Engineer: The target is WfgD, a glucosyltransferase from Planctomycetota, and the starting design is an 88-residue minibinder.

Target sequence: MPTVSVIIHTYNNEKFIAETVESVLNQTYKDYEIIVVDDGSVDATRDALLPYMHGIRYHYKENGGIASAKNAGISLSQAEFIAFLDHDDLWAPDKLRLQMECFNENPQVGLVYAKYTSFRDGKDLRTKPEKGYSGWIFKELLSKSFIQTSTVIVKRECLDAVGPYDESFSLGDEYDMFLRISNKFQCGFVDKGLTRYRVHDTNASNDDFLFDNENLGVYKKIYNNFTDLDGEEKKILRKRIAGYSMKVAEGLYRQGKLEESKQYQKEANNYLPFYKRLTGNLIFKT

Starting binder: MRFDRYDDGDYYEYEFEFDKKDGTLFARRRRRGDRYDYDFDSVSIYIRPRYENGKKYYQLFVISDDGFHFYRAKSKKAALKIALKLMK

The predicted pose of the binder on its target:
Amino acid sequence: MPTVSVIIHTYNNEKFIAETVESVLNQTYKDYEIIVVDDGSVDATRDALLPYMHGIRYHYKENGGIASAKNAGISLSQAEFIAFLDHDDLWAPDKLRLQMECFNENPQVGLVYAKYTSFRDGKDLRTKPEKGYSGWIFKELLSKSFIQTSTVIVKRECLDAVGPYDESFSLGDEYDMFLRISNKFQCGFVDKGLTRYRVHDTNASNDDFLFDNENLGVYKKIYNNFTDLDGEEKKILRKRIAGYSMKVAEGLYRQGKLEESKQYQKEANNYLPFYKRLTGNLIFKT
Amino acid sequence: MRFDRYDDGDYYEYEFEFDKKDGTLFARRRRRGDRYDYDFDSVSIYIRPRYENGKKYYQLFVISDDGFHFYRAKSKKAALKIALKLMK
């Protein structure tokens, strides 16, 4: 039984999937299995994987989205540790070794993440996050999303405790999961760029409205469902919800959806302390 | 008008619009790890001429990750200076 299950979700990625699998096969740490979950590809993704079929566990499923594919991978996995790798990202050769050493040196942590380096057209851009946090990082993570999924290794027990990825999110699934984990478990940080994040013209995150609306959804979920938030955490969440509600209202206004925009403006106002609340009419105009 | 730059290791995208109907200046800054990366944060600013007791001032309405705020400036130049600081 391997110590680490590497989960690679993929969908219509014939161009890069082979390279991604190669980066796992080249790891200096060898005690792993590779699970590739094909989320319903209709291009040559499977054909690109044929040379590797003896080294991976390939699973095809009907398209259900990124969170659904990650959940399928978790269900298929047998290892104590789960590592996630997006289908177009690459790992440095010593990533698994160094991050597993972090778990060995810090047995109390449930999740270990690392820096990542964006690259485009063969050129490295910048390594992030500039500042990482270890230990109880929930408050820092509420204030800013700084964990990139392809850097993450997590104990199975953490996933068992917090539940699966929320499949209602298409962009916020990762942030939602890491917030839930960091609320109940300590996290470790390896201060090294161990993941290369591929930047290309077809990245899905270009939809500003979807991004704002999903972040709003994540913060509302945390605020309404967590029973152990302290006063500072509640204040952070109220500010985030007010801000993102107004960003959603702004997006709706610019789309000409004025009535919906007014509803979100009213909601944003309700999350502020009463002494800061707006008392006037519509903030946006045509 | 829109322009971008890479600065201090991050990608910044700026957007400016002027609404000639009511004199509103819109400004927006988005910060990302790269052009196609996800947002780290964004700031939108609406600068509007207003009158109080017959005297003109400029209201800034600011939307950020941490809520929304109003600022006031006595001149257009002062309002722009505030807006540029908030978008850094």
């Amino acid at each position: 039984m391997p110590t680490v299950s590497v989960i690679i979700h993929t969908y219509n990625n014939e161009k890069f999937i082979a390279e991604t699998v190669e980066s796992v096969l080249n790891q200096t740490y060898k005690d792993y299995e590779i699970i590739v979950v094909d989320d319903g590809s209709v291009d040559a993704t499977r054909d690109a994987l044929l040379p590797y079929m003896h080294g991976i566990r390939y699973h095809y499923k009907e398209n259900g989205g990124i969170a659904s594919a990650k959940n399928a991978g978790i269900s298929l996995s047998q290892a104590e540790f789960i590592a996630f790798l997006d289908h177009d990202d690459l790992w440095a050769p010593d990533k698994l070794r160094l991050q597993m050493e972090c778990f060995n040196e810090n047995p109390q942590v449930g999740l270990v993440y690392a820096k990542y380096t964006s690259f485009r057209d063969g050129k490295d851009l910048r390594t992030k996050p500039e500042k990482g946090y270890s230990g109880w990082i929930f408050k820092e993570l509420l204030s800013k999303s700084f964990i990139q999924t392809s850097t993450v290794i997590v104990k199975r027990e953490c996933l068992d405790a917090v539940g699966p990825y929320d499949e209602s999110f298409s962009l916020g699934d990762e942030y939602d999961m890491f917030l839930r984990i960091s609320n109940k478990f300590q996290c470790g940080f390896v201060d090294k760029g161990l993941t290369r994040y591929r930047v290309h013209d077809t990245n899905a995150s270009n939809d500003d409205f979807l991004f704002d609306n999903e972040n709003l959804g994540v913060y509302k979920k945390i605020y309404n469902n967590f029973t152990d938030l302290d006063g500072e955490e509640k204040k952070i969440l109220r500010k985030r919800i007010a801000g993102y509600s107004m960003k959603v209202a702004e997006g709706l206004y610019r789309q000409g959806k004025l009535e919906e925009s007014k509803q979100y403006q009213k909601e944003a106002n309700n999350y502020l302390p009463f002494y800061k609340r707006l008392t006037g009419n519509l903030i946006f105009k045509t | 008008m829109r322009f971008d730059r890479y600065d201090d290791g991050d990608y910044y995208e700026y957007e400016f619009e002027f609404d000639k109907k009511d004199g509103t200046l819109f400004a927006r800054r988005r910060r990302r790890g790269d052009r196609y990366d996800y947002d780290f944060d964004s700031v939108s600013i609406y600068i509007r001429p207003r009158y109080e007791n017959g005297k003109k001032y400029y209201q800034l309405f600011v939307i950020s990750d941490d809520g929304f705020h109003f600022y006031r400036a006595k001149s257009k130049k002062a309002a722009l200076k505030i807006a540029l600081k908030l978008m850094k």

What is the site like?

Analyst: It is largely helical, with adjoining strands and loops, and mixes charged side chains with nonpolar patches. All structures and binding effects here are computed, not measured in a laboratory.

Engineer: Does the binder change Y38G cost us any predicted binding?

Analyst: No, binding holds. Tyr38, in a loop, only grazes the target's Ser145 and Phe211, as does glycine, so the ring seems to contribute little here. The pose shifts and some contacts rearrange. The starting design remains the baseline.

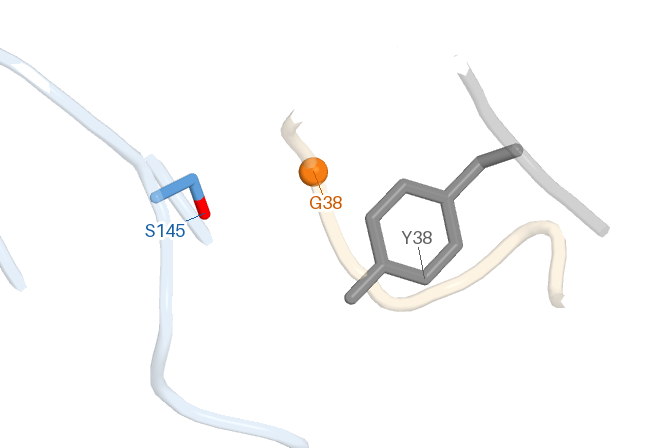
Y38G near target Ser145, with the old binder overlaid on the new pose, the old side chain gray, the new residue orange and target residues blue. Here and below, any dashes link polar atoms that lie close in one sampled model; a bond that most other predictions lack is treated as absent in the text.

Engineer: Give a verdict on Y36D with F61Y: tighter, looser or the same?

Analyst: Tighter, as modelled. Loop residue Tyr36 lies against the target's Arg120, Val199, His200 and Asp201, whereas Asp36 makes a backbone hydrogen bond to target Tyr197. In strand 5, Phe61 contacts target Met246, Ile283 and Phe284, and Tyr61 keeps only Ile283. The binder shifts, losing three salt bridges while its Asp34 engages target Ser118 and Arg126. Neither change can be credited alone, and both enter the baseline.

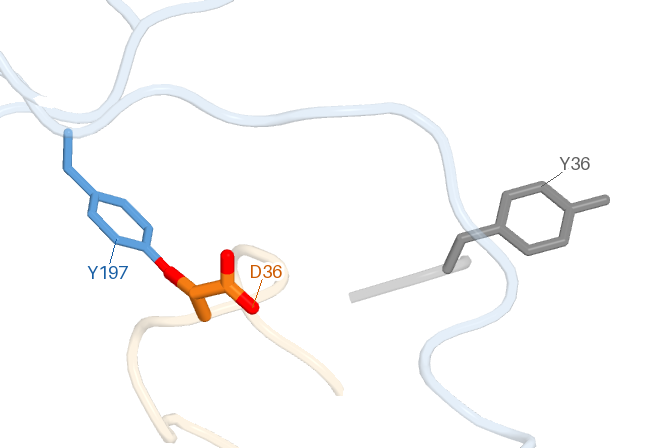
Y36D beside target Tyr197, with the old binder overlaid on the new pose.

Engineer: Will the target be bound less tightly after R48V?

Analyst: Yes, that is the prediction. Arg48, in strand 4, rests against target Ile283 and hydrogen-bonds to its backbone. Valine is short, has no side-chain donor and makes no lasting contact, which probably explains the loss. Arg48 stays.

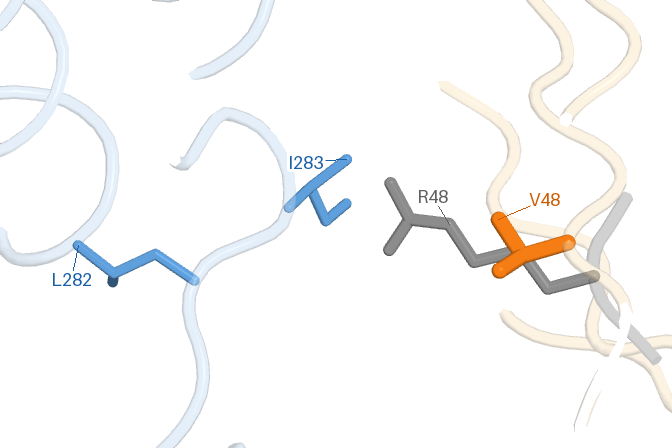
R48V near target Leu282 and Ile283.

Engineer: Is D39E an upgrade over the baseline?

Analyst: No, predicted binding moves sideways. Either acid at this loop position forms a salt bridge with target Lys128, so the extra length apparently adds little. We keep Asp39.

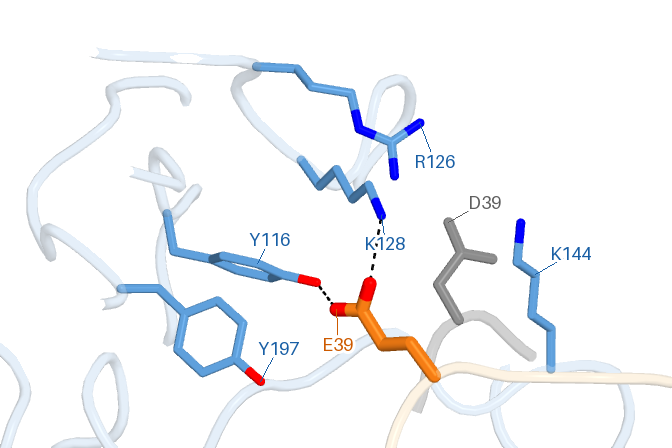
D39E with target Arg126, Lys128 and Lys144.

Engineer: Does R32K cost us anything?

Analyst: Yes, computed binding falls. Arg32, in strand 3, only brushes target Ser205, and lysine only brushes target Asp208. Binder Tyr38 and Asp65 lose some packing while Tyr38 gains a hydrogen bond, but the contacts offer no clear explanation. Arg32 stays.

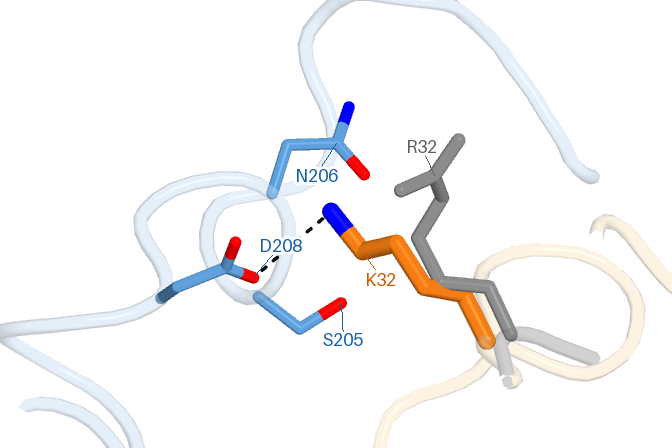
R32K near target Ser205, Asn206 and Asp208.

Engineer: What is the verdict on F68Y: tighter, looser or the same?

Analyst: Predicted tighter. Phe68, in strand 6, sits among the target's Ala242, Met246, Leu272, Leu278 and Ile283. Tyrosine keeps all but Leu278, and adds packing and a hydrogen bond at the backbone of target Gly280. The likely benefit is a ring that still covers the nonpolar patch while its hydroxyl finds a partner. This mutant becomes the baseline.

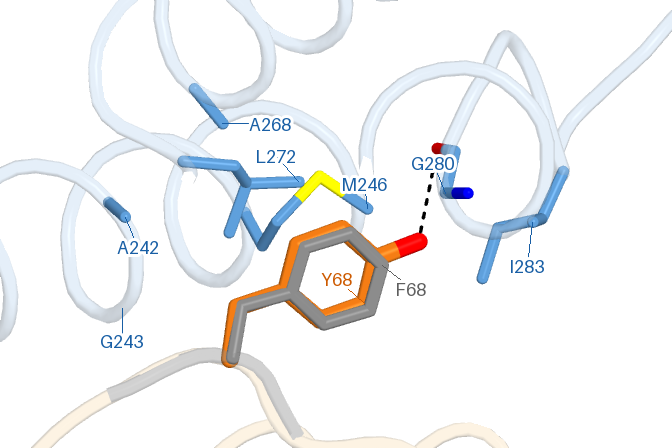
F68Y among target Ala242, Met246, Leu272, Gly280 and Ile283.

Engineer: Will the target be held less tightly after F70I?

Analyst: Yes, far less tightly in the prediction. Phe70, also in strand 6, lies against target Leu272, Lys276, Thr279 and Gly280. Isoleucine holds none of them steadily. Being hydrophobic seems insufficient without the ring's reach and flat face, and Phe70 stays.

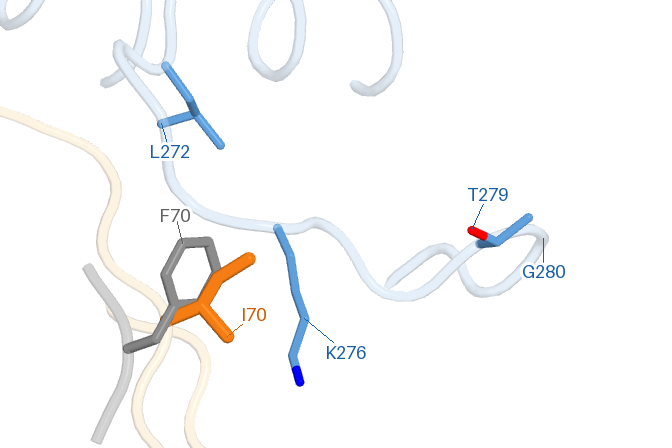
F70I with target Leu272, Lys276, Thr279 and Gly280.

Engineer: Is F3Y with D39I an upgrade?

Analyst: No, it's a predicted downgrade. Position 3, in strand 1, has no stable target contact with either ring. Ile39 gives up the salt bridge to target Lys128 and only skims target Asp208 and Phe211. That suggests a poorly matched isoleucine, but the changes aren't separated. Neither is kept.

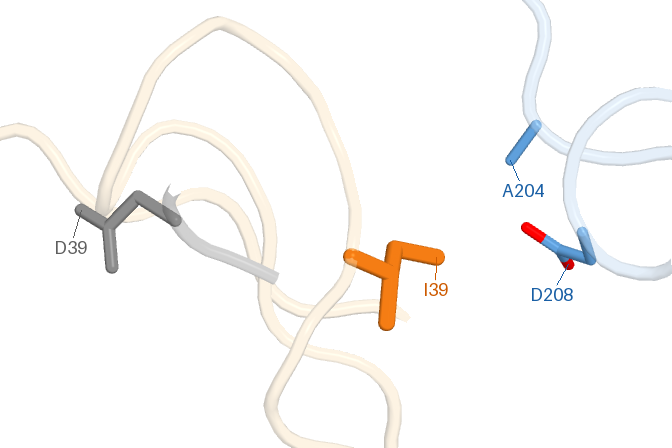
D39I near target Ala204 and Asp208, with the old binder overlaid on the new pose.

Engineer: Do D39N and R48E together cost us binding?

Analyst: Yes, modelled binding drops. Asn39 trades the bridge to target Lys128 for packing against target Phe211. Glu48 pairs with target Lys285 but loses arginine's packing and hydrogen bond at target Ile283. That echoes R48V and makes position 48 a plausible cause. The baseline stands.

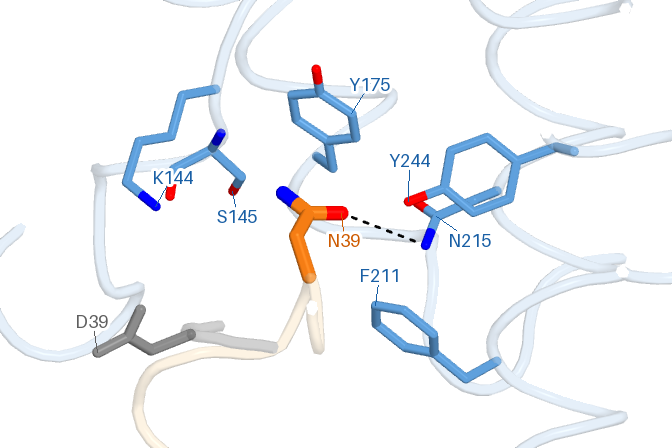
D39N near target Lys144, Ser145 and Phe211, with the old binder overlaid on the new pose.

Engineer: And D36N with D39N: tighter, looser or the same?

Analyst: About the same, by prediction. Position 36 goes from a glancing contact with target Asn206 to one with target His200. Asn39 loses the bridge to target Lys128, while binder Tyr38 picks up target Leu171. The bridge therefore looks dispensable, though compensation is possible. Neither change is carried forward.

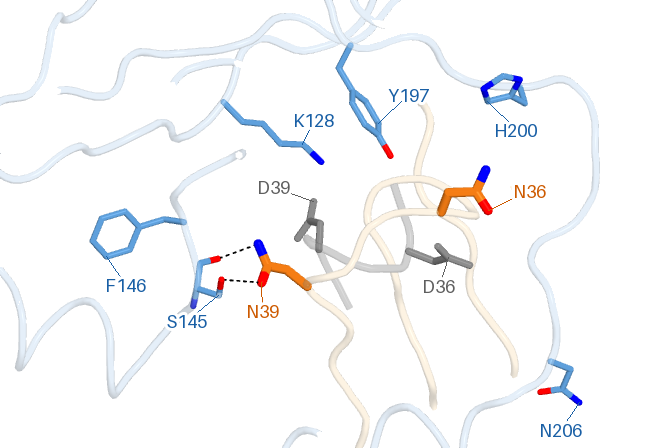
D36N and D39N with target Lys128, His200 and Asn206.

Engineer: Will binding be less tight after I63V with D66P?

Analyst: Yes, it is predicted to be much weaker. In the baseline, Ile63 in strand 5 nestles against target Met246, Lys247 and Phe284, while loop residue Asp66 scarcely reaches target Lys239 and Arg240. The mutant can't be placed reliably, so its contacts are unknown. Valine might leave a gap, or proline might distort the loop. Both are dropped.

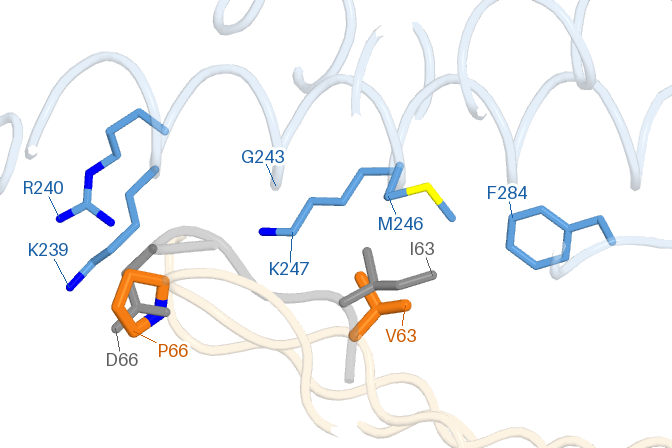
I63V and D66P with target Lys239, Arg240, Met246, Lys247 and Phe284.

Engineer: Does S42Q improve on the baseline?

Analyst: No, it's a large downgrade in computed binding. Ser42, in strand 4, hydrogen-bonds to target Lys247 through both backbone and side chain. Glutamine makes only faint contact with target Lys247 and Glu250, and the pose shifts. The longer side chain probably can't fit that close arrangement. Ser42 stays.

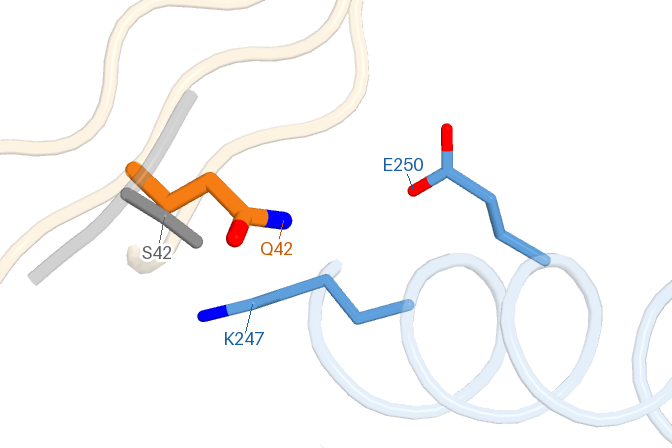
S42Q beside target Lys247 and Glu250.

Engineer: Is there a binding cost to F40Y?

Analyst: No, it gains predicted binding. Phe40, in strand 4, leans on target Phe211. Tyrosine preserves that and adds packing and a hydrogen bond with target Asp208, although binder Asp39 loses its salt bridge. A hydroxyl donor plausibly suits an aromatic patch bordered by an acid. F40Y joins the baseline.

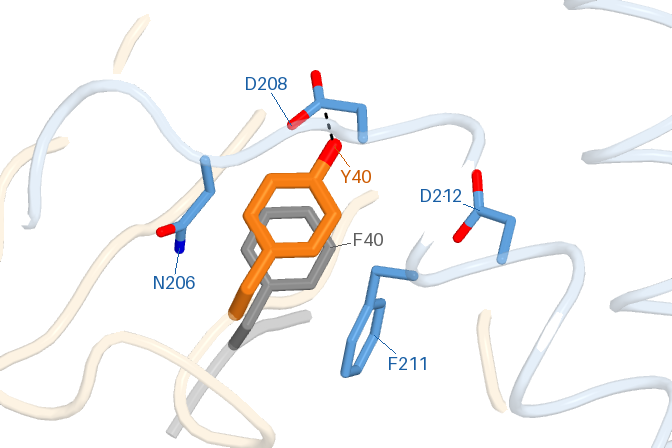
F40Y with target Asn206, Asp208, Phe211 and Asp212.

Engineer: Your verdict on D66L with G67W: tighter, looser or the same?

Analyst: Far looser, as modelled. Asp66 and Gly67, where the loop enters strand 6, only lightly touch the target helix around Lys239. Leu66 now presses on target Arg240 and Trp67 on target Lys239, but the binder shifts, and its Asp8 and Asp34 lose hydrogen bonds to target Arg126 and Ser118, respectively. Added bulk may displace the binder, though neither change can be blamed alone. Both are dropped.

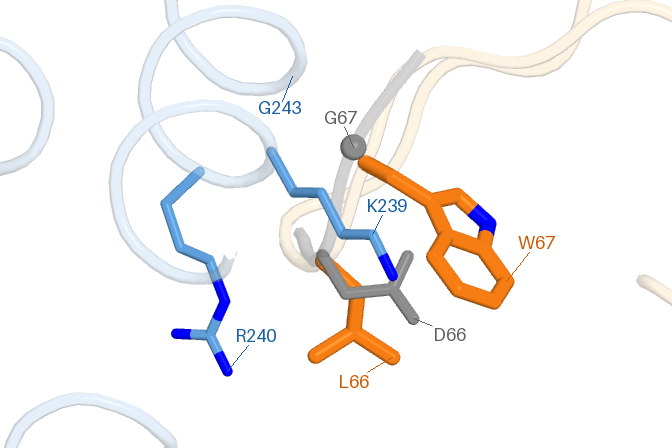
D66L and G67W near target Lys239, Arg240 and Gly243.

Engineer: Which design comes out best overall?

Analyst: The one carrying Y36D, F40Y, F61Y and F68Y. Its predicted binding is far better than the starting design's, and its interface is modelled with confidence.

Final binder: MRFDRYDDGDYYEYEFEFDKKDGTLFARRRRRGDRDDYDYDSVSIYIRPRYENGKKYYQLYVISDDGYHFYRAKSKKAALKIALKLMK

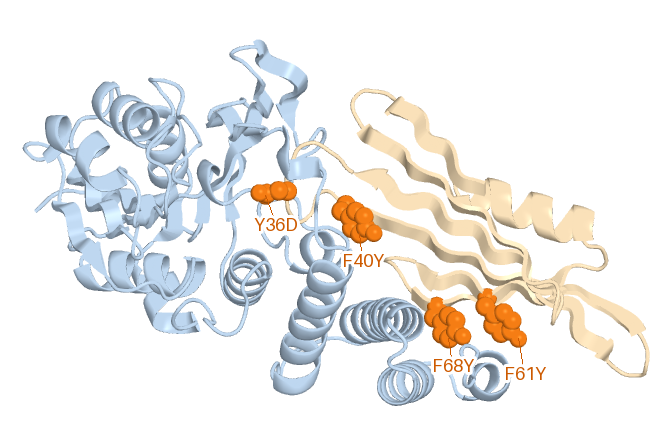
The final complex, with the target pale blue, the binder pale orange and side chains that differ from the start as orange spheres.

Engineer: What does this target want from a binder?

Analyst: The predictions favor aromatic rings on its nonpolar patches, with hydroxyls where a partner is within reach. Binder Tyr40 covers target Phe211 and bonds to Asp208, while binder Tyr68 covers target Met246 and Leu272 and bonds to the Gly280 backbone. They also favor phenylalanine at binder position 70, a small serine at 42 against target Lys247, and arginine at 48 reaching target Ile283.

Binder Ile63 supplies nonpolar packing, and the loop holding Asp34 and Asp36 meets the target's strands through polar contacts. Asp36 and Tyr61 are supported only as a pair. Position 39 tolerates glutamate. Position 38 tolerates glycine in the starting design, but Tyr38 packs extensively in the final one, so that freedom may not persist.

The predictions argue against shortening Arg48, enlarging Ser42, removing the Phe70 ring or swapping Arg32 for lysine. They also disfavor the pairs F3Y with D39I, D39N with R48E, and I63V with D66P, as well as bulky side chains at 66 and 67 together.